Mutations in an antibody Fv directed at phosphoribosyl-AMP cyclohydrolase

The target was phosphoribosyl-AMP cyclohydrolase from Candidatus Altiarchaeales archaeon HGW-Altiarchaeales-1.

Target sequence (residues cited without a prefix): MLKKRKIDNFDLYTVIAQDYKTNEILMVAYANDEAIIKTYETGKVYYFSTSRKQLWLKGETSGHFQYVKEIYIDCDGDVILYKIEQIGAACHTGNRSCFFRKIE

Starting Fv (prefixes H: for heavy and L: for light, each chain numbered sequentially): VH: QVHLQQSGAELLRPGTSVKMSCKASGYTYFRLHIGWTKQRPGHGLEWIGDIDLEDGDTNYNEKFKGKATLTADKSSSTAYMQFSSLTSEDSAIYYCARVLRIGERGRYPLYWGQGTSVTVSS VL: DIILTQDELSNPVTSGESVSISCRSSKSLVDSGGITYLNWFLQRPGQSPQLLIYLVSVRFSGVSDRFSGSGSGTDFTLEISRVKAEDVGVYYCQQNYDYPYTFGGGTKLEIK

Folding the sequences together gives this model.
């Protein structure tokens, strides 16, 4: 069973987006029920932005859409994994992945 | 495109049983959940229960426990509903629906089958 | 069981006008995270129910923007603008907050 977590006073699911060909981890974001249903309906990934308090179609402005290929949940239902085709950069910084900074 | 094909109309006698089917087709990213709803003329819609075809987990409306039995065949993507000890009150149209299950409360019957008409008469 | 009550429309509706359909719940449909579990369905004559609105106000894929949902807690409204012949049928609200899931009694829309 997929579990919600309280994030900034919203009950949300945690989502990991992974490149379906390379297995590169691209980003982590959050989704509510609406985002998941919209993703199912369209095949394009929607998230929920806690800062904007609204639904977010990934790539709507940049054209850097994420097309769903497969969906998994982890063993305890804590996280959704979207295996996706990523158009362009996943990160708003222009990097393919949001995980480009090595920790000291 | 999700499609649900239900079995044909049934004419039955009181005291017998019936087993109807709902076959799902079309790709989806989510586990196959099928929910069942009863509609009697003039009585609106009543949720009967749902079943997860992956593991056979079921949830029933208490009103239909002992009356309805939900089963599934994962390999054929088919859900079944059996009613026992039929009475005239069981005469209805029975719908299956593809349910998107999201977490604890997110059960959304997104796509519906065409319905199976059941008539119970002496 | 959560009871959903829908009022009847008193008269057939004139094509092109707007109509509001109400749904009242015997219990709040809001979870601890502020999410409200109320959906709307249309059943056209001789057809299966079809989903129109979920989460109070979100239109399902392919549903005209003439349909809008609103409400809070226990009181909900479906609004249909510029009513067309294709809108004829019975409108049901449905709660997926707690088992057993329940439907309202339905509100029949007819056009004169």
């Amino acid at each position: 069973m997929l579990k919600k977590r309280k994030i900034d006073n919203f009950d949300l699911y945690t989502v990991i987006a992974q490149d379906y060909k390379t297995n590169e981890i691209l980003m982590v974001a959050y989704a509510n029920d609406e985002a998941i249903i919209k993703t199912y309906e369209t095949g394009k990934v929607y998230y929920f932005s806690t800062s904007r308090k609204q639904l977010w179609l990934k790539g709507e402005t940049s054209g850097h859409f994420q097309y769903v290929k497969e969906i998994y949940i982890d063993c305890d239902g804590d996280v959704i994994l979207y295996k996706i085709e990523q158009i362009g950069a996943a990160c708003h910084t222009g990097n393919r992945s949001c995980f480009f900074r090595k920790i000291e | 495109q999700v499609h649900l094909q239900q079995s044909g109309a049934e004419l039955l006698r009181p005291g017998t049983s019936v087993k109807m089917s709902c076959k799902a087709s079309g790709y989806t990213y989510f586990r196959l959940h099928i929910g069942w709803t009863k509609q009697r003329p003039g009585h609106g819609l009543e949720w009967i229960g749902d079943i997860d075809l992956e593991d056979g987990d079921t949830n029933y409306n208490e009103k239909f426990k002992g009356k309805a039995t939900l089963t599934a065949d994962k390999s054929s993507s088919t859900a079944y509903m059996q009613f026992s000890s039929l009475t005239s009150e069981d005469s209805a149209i029975y719908y299956c629906a593809r349910v998107l299950r999201i977490g604890e409360r997110g059960r959304y019957p997104l796509y519906w089958g065409q319905g199976t008409s059941v008539t119970v008469s002496s | 069981d959560i009871i959903l009550t829908q009022d009847e429309l008193s008269n057939p509706v004139t094509s092109g006008e707007s109509v509001s359909i109400s749904c009242r719940s015997s219990k709040s449909l809001v979870d601890s995270g502020g999410i409200t579990y109320l959906n709307w369905f249309l059943q056209r004559p001789g057809q299966s129910p079809q989903l129109l609105i979920y989460l109070v106000s979100v239109r399902f894929s392919g549903v005209s923007d003439r349909f809008s949902g609103s409400g809070s807690g226990t009181d909900f409204t479906l609004e249909i603008s510029r009513v067309k012949a294709e809108d004829v049928g019975v409108y049901y609200c449905q709660q997926n907050y707690d088992y057993p899931y329940t439907f309202g009694g339905g509100t029949k829309l007819e056009i004169k």

All structures and binding effects were model predictions, and experimental measurements might differ.

1. L:D31Y with L:N96M was a predicted improvement in binding over the starting baseline. Neither position, in CDR-L1 and CDR-L3 respectively, held a steady target contact before or after. Elsewhere, H:L110 reached I37, L:L55 left D33 and E34, and L:S61 lost its backbone hydrogen bond to E41. These contacts did not explain the gain. Both mutations were kept.

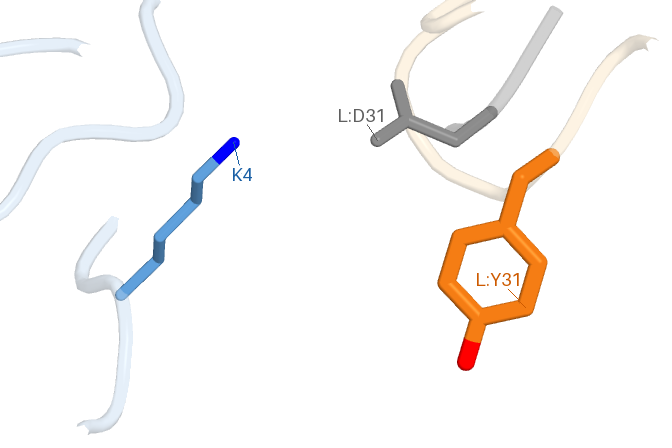
L:D31Y near target K4, with the old side chain in gray, the new one in orange and the target residue in blue. Here and below, any dashes link polar atoms that lie close in one sampled model; the discussion ignores those that don't recur across predictions.

2. Once L:I35S was introduced, the Fv became a tighter binder in the model. In CDR-L1, isoleucine had grazed K4 and D33, whereas serine grazed only K4; H:Y111 also lost contact with Y40. A small polar side chain may have suited these charged surroundings better than a hydrophobic one. The mutation joined the baseline.

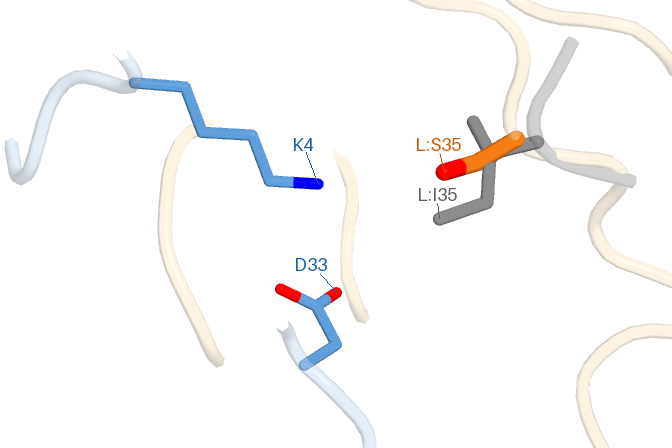
L:I35S with target K4 and D33.

3. Under L:V58I and L:F60M, predicted affinity held about steady. Both CDR-L2 positions stayed hydrophobic and kept their respective partners, E34 and E41. Backbone hydrogen bonds from L:R59 to K38 and L:S61 to E41 appeared without evident net benefit. The baseline was unchanged.

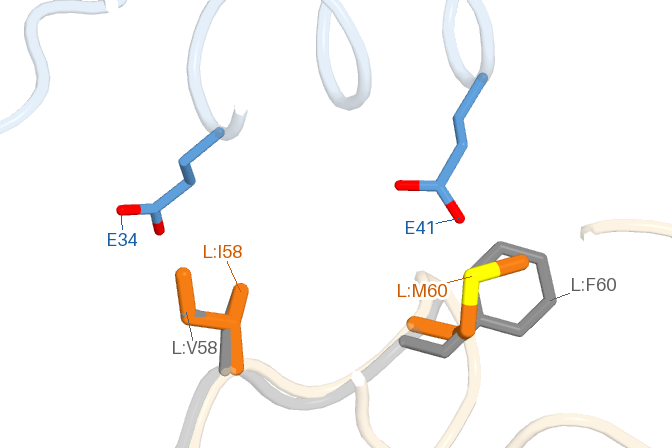
L:V58I and L:F60M with target E34 and E41.

4. H:E104W amounted to a large downgrade in computed binding. Glutamate and tryptophan both rested against M1 from CDR-H3, so the contacts offered no explanation. Losing a negative charge near the target's lysine-rich N-terminus, or adding bulk there, may have been costly. The mutation was dropped.

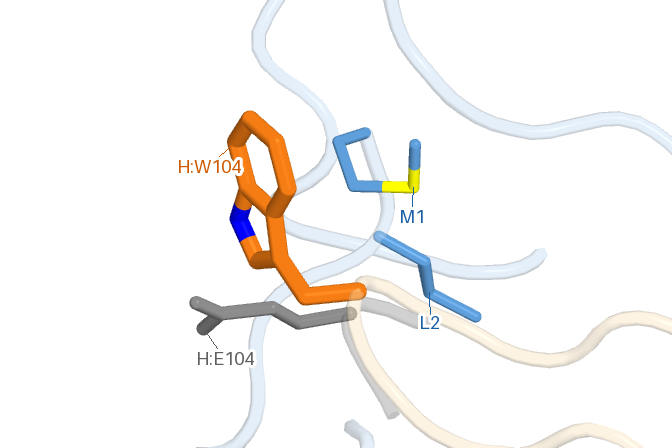
H:E104W with target M1 and L2.

5. The variant carrying H:T28I and H:Y108I was predicted to be strongly affinity-lowering. In CDR-H3, isoleucine retained the tyrosine's contact with I37 but lost its packing and hydrogen bond with D33. In CDR-H1, H:I28 lost threonine's marginal contact with Y40. A new hydrogen bond from L:S35 to D33 apparently did not compensate. Neither mutation was kept.

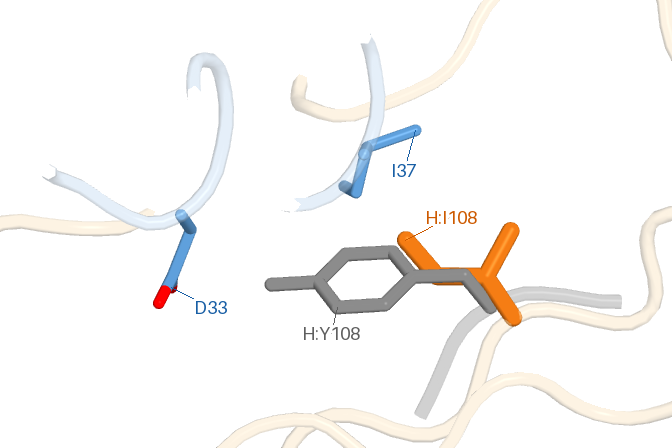
H:Y108I with target D33 and I37.

6. For the H:F30V and L:Y54I variant, modelled affinity declined sharply. The CDR-H1 phenylalanine had spanned I36, Y40 and I71, but valine no longer reached I36. Framework residue L:Y54 had lain against I37, which isoleucine only brushed. Losing either ring could have loosened hydrophobic packing. The baseline stood.

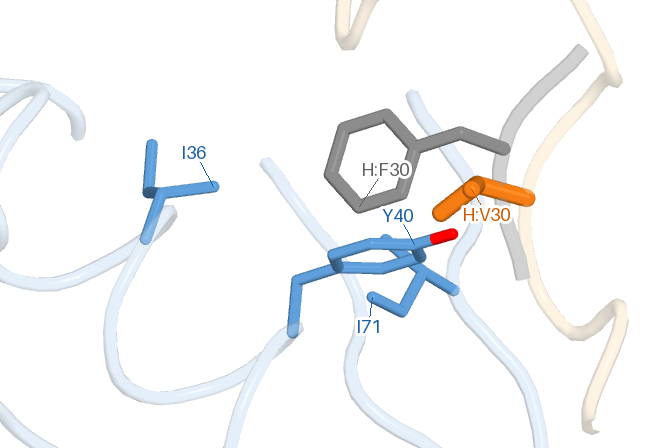
H:F30V with target I36, Y40 and I71.

7. H:R98Y with H:G103Y was a large predicted impairment. Both CDR-H3 positions had only skimmed the target. H:Y98 now lay against Y40 and hydrogen-bonded to it, while H:Y103 met L2 and Y13. The added contacts did not explain the loss, although replacing the arginine or the flexible glycine might have strained the loop. Both were discarded.

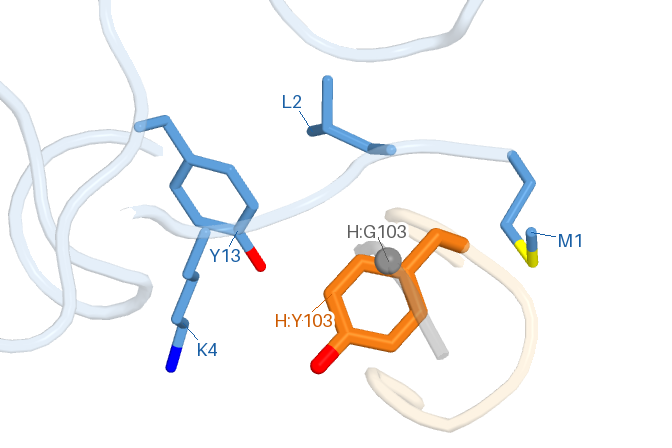
H:G103Y with target M1, L2, K4 and Y13.

8. Once H:F30L was introduced, the Fv became a weaker predicted binder. Leucine kept I71 but lost I36 and Y40. As with valine in variant 6, hydrophobicity alone seemed insufficient, suggesting that this patch needed the reach and flat face of the ring. Phenylalanine was retained.

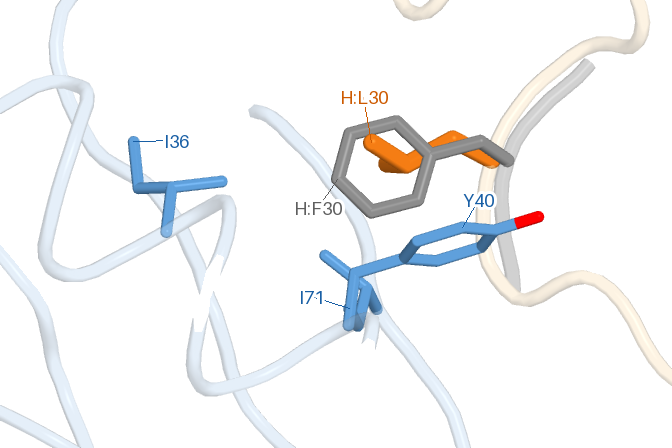
H:F30L with target I36, Y40 and I71.

9. Under H:L100F and L:S61H, computed affinity went down. In CDR-H3, phenylalanine added I36 to leucine's contacts with I37 and Y40. In CDR-L2, histidine settled against E41, which serine had scarcely reached. The fuller packing did not account for the decline, and neither mutation was isolated. The baseline remained.

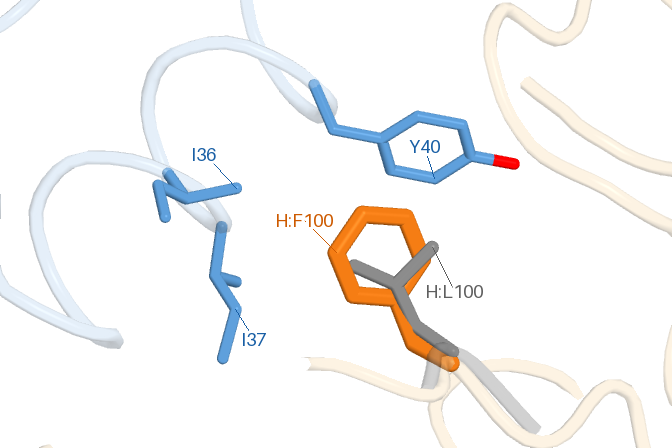
H:L100F with target I36, I37 and Y40.

10. H:T28D with L:G33D represented an upgrade to predicted binding. H:D28 turned a marginal contact with Y40 into packing and a hydrogen bond. In CDR-L1, where glycine had only grazed D11, L:D33 contacted K4 and D11 and formed a salt bridge with K4. Elsewhere, H:Y27 hydrogen-bonded to the K69 backbone and H:Y111 regained Y40. Either carboxylate could have helped by finding a complementary partner. Both entered the baseline.

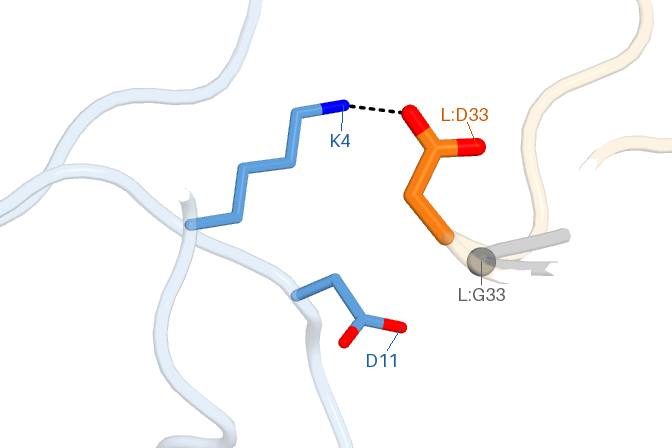
L:G33D with target K4 and D11.

11. Variant H:Y108I was computed to be strongly affinity-lowering. Isoleucine again kept I37 but gave up the hydrogen bond and packing with D33. H:I102 also lost D33, and the binder's L:D33 came close to this like-charged target residue. The mutation alone could thus have explained variant 5, plausibly because isoleucine has no hydroxyl to offer a carboxylate. Tyrosine stayed.

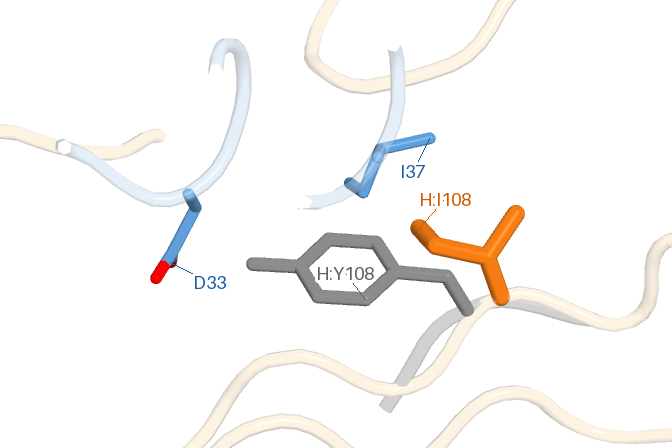
H:Y108I with target D33 and I37.

12. For the L:S32K and L:Y54N variant, predicted affinity declined. Lysine in CDR-L1, like serine, made only glancing contact with D11. Asparagine gave up most of the tyrosine's contact with I37, and H:I102 lost I37 too. Poorer coverage of this hydrophobic side chain was a plausible cause, although the lysine could have contributed. Neither was kept.

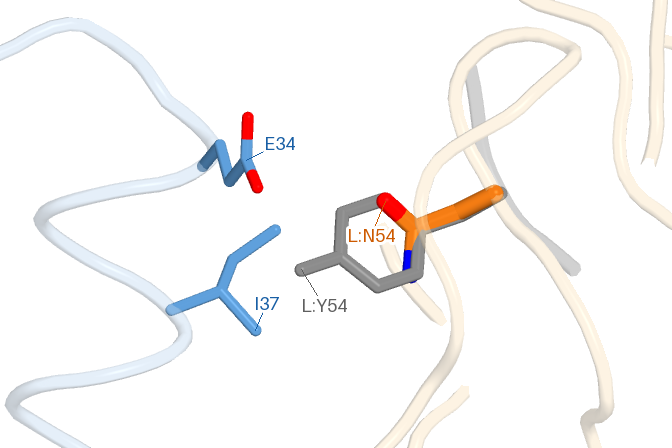
L:Y54N with target E34 and I37.

13. H:G106L with L:Y37N was a large impairment to modelled binding. In CDR-H3, leucine pressed against D33, which glycine had only brushed, while CDR-L1 lost the tyrosine's faint contacts with K4 and D33. H:I102 and H:Y108 both stopped packing against D33. Leucine may have crowded them out, but its effect was not isolated. The baseline stood.

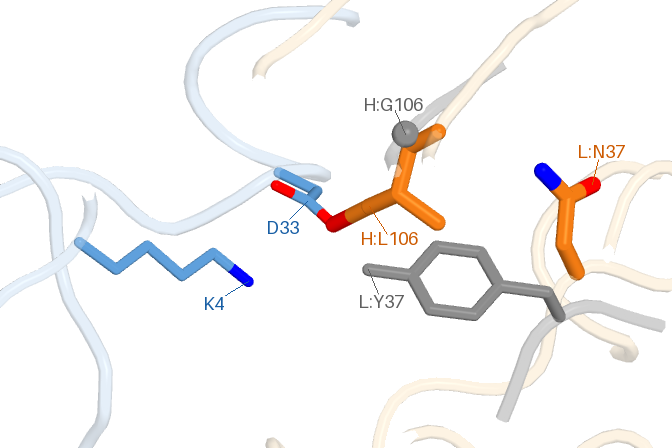
H:G106L and L:Y37N with target K4 and D33.

14. Once H:L110R and L:V58A were introduced, the Fv became a much weaker predicted binder. The CDR-H3 arginine kept leucine's contact with Y40 and added a salt bridge to E41, while L:A58 still met E34. However, H:F30 lost I71, and the hydrogen bonds from H:Y27 to K69 and H:R98 to Y40 disappeared. These losses may have outweighed the new charge pair. Both mutations were dropped.

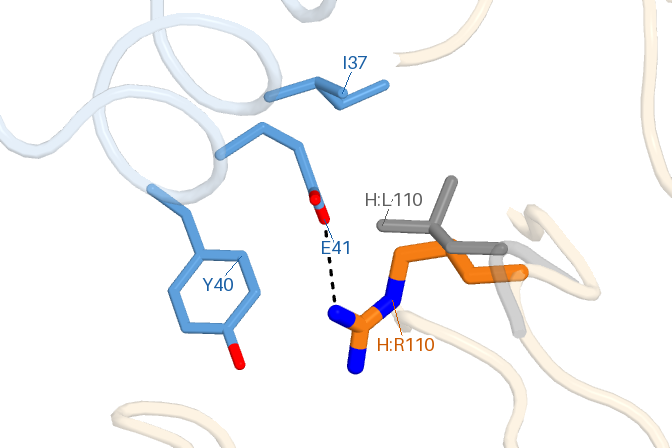
H:L110R with target I37, Y40 and E41.

15. Under H:Y108P and L:L55P, expected affinity fell steeply. H:P108 lost the tyrosine's hold on D33 and barely reached I37. In CDR-L2, L:P55 exchanged a faint D33 contact for packing against E34. H:R107 formed a salt bridge with D33 and met I37, without rescuing the variant. This fitted a need for H:Y108, although either proline might also have distorted its loop. Neither was retained.

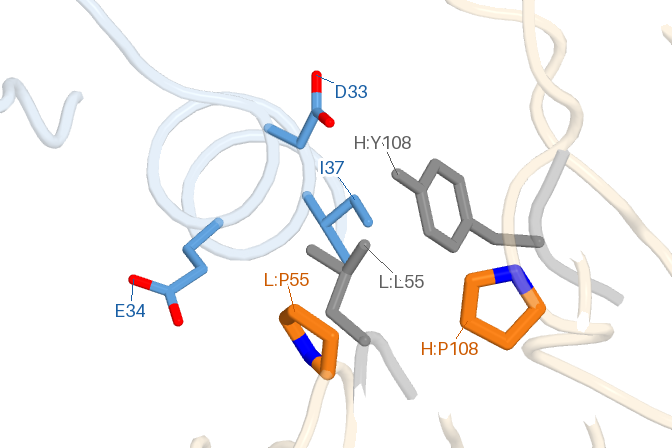
H:Y108P and L:L55P with target D33, E34 and I37.

16. L:Y54H with L:S61R amounted to a downgrade in predicted binding. Arginine, unlike serine, lay firmly against E41 and hydrogen-bonded to its backbone, while H:Y111 lost Y40. Histidine only grazed I37, as had the other replacements for L:Y54, again suggesting a role for that tyrosine without isolating it. The baseline was unchanged.

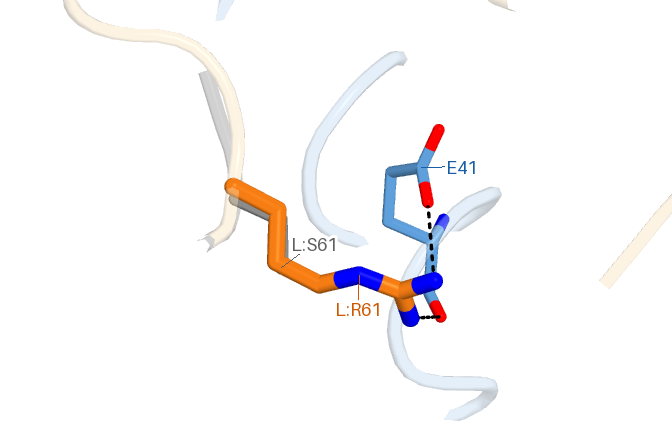
L:S61R with target E41.

The best design was variant 10, which carried H:T28D, L:D31Y, L:G33D, L:I35S and L:N96M. It was predicted to bind far better than the starting Fv, and its interface was modelled with confidence.

Final Fv: VH: QVHLQQSGAELLRPGTSVKMSCKASGYDYFRLHIGWTKQRPGHGLEWIGDIDLEDGDTNYNEKFKGKATLTADKSSSTAYMQFSSLTSEDSAIYYCARVLRIGERGRYPLYWGQGTSVTVSS VL: DIILTQDELSNPVTSGESVSISCRSSKSLVYSDGSTYLNWFLQRPGQSPQLLIYLVSVRFSGVSDRFSGSGSGTDFTLEISRVKAEDVGVYYCQQMYDYPYTFGGGTKLEIK

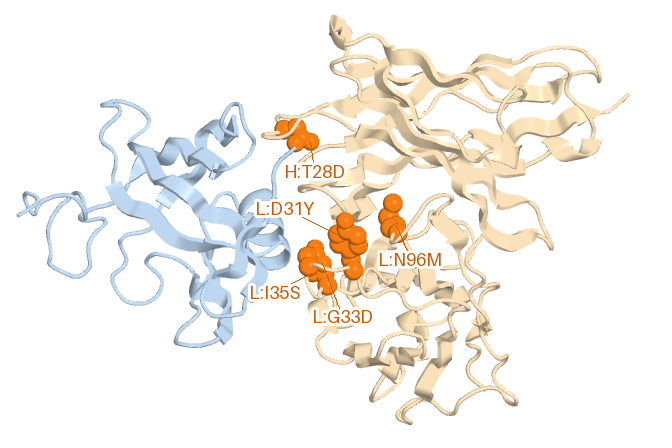
The final complex, with the target in pale blue, the binder in pale orange and side chains that differ from the start as orange spheres.

Overall, the predictions favored a binder that covered the target helix from D33 to E41 and the adjacent strand around I71. The clearest preferences were tyrosine at H:108, bonding to D33 while covering I37; phenylalanine at H:30, spanning I36, Y40 and I71; and glutamate over tryptophan at H:104. H:Y29, H:L100, H:I102 and H:L110 supplied further hydrophobic contact, although none was tested alone. At the charged edge near K4, serine was preferred to isoleucine at L:35. Paired mutations gave more tentative support to tyrosine at L:54 against I37, and to aspartates at H:28 and L:33 facing Y40 and K4.

The predictions disfavored shrinking the aromatic side chains at H:30, H:108 and probably L:54. Variants that added bulk to CDR-H3 also fared worse, even when they gained packing, a hydrogen bond or a salt bridge.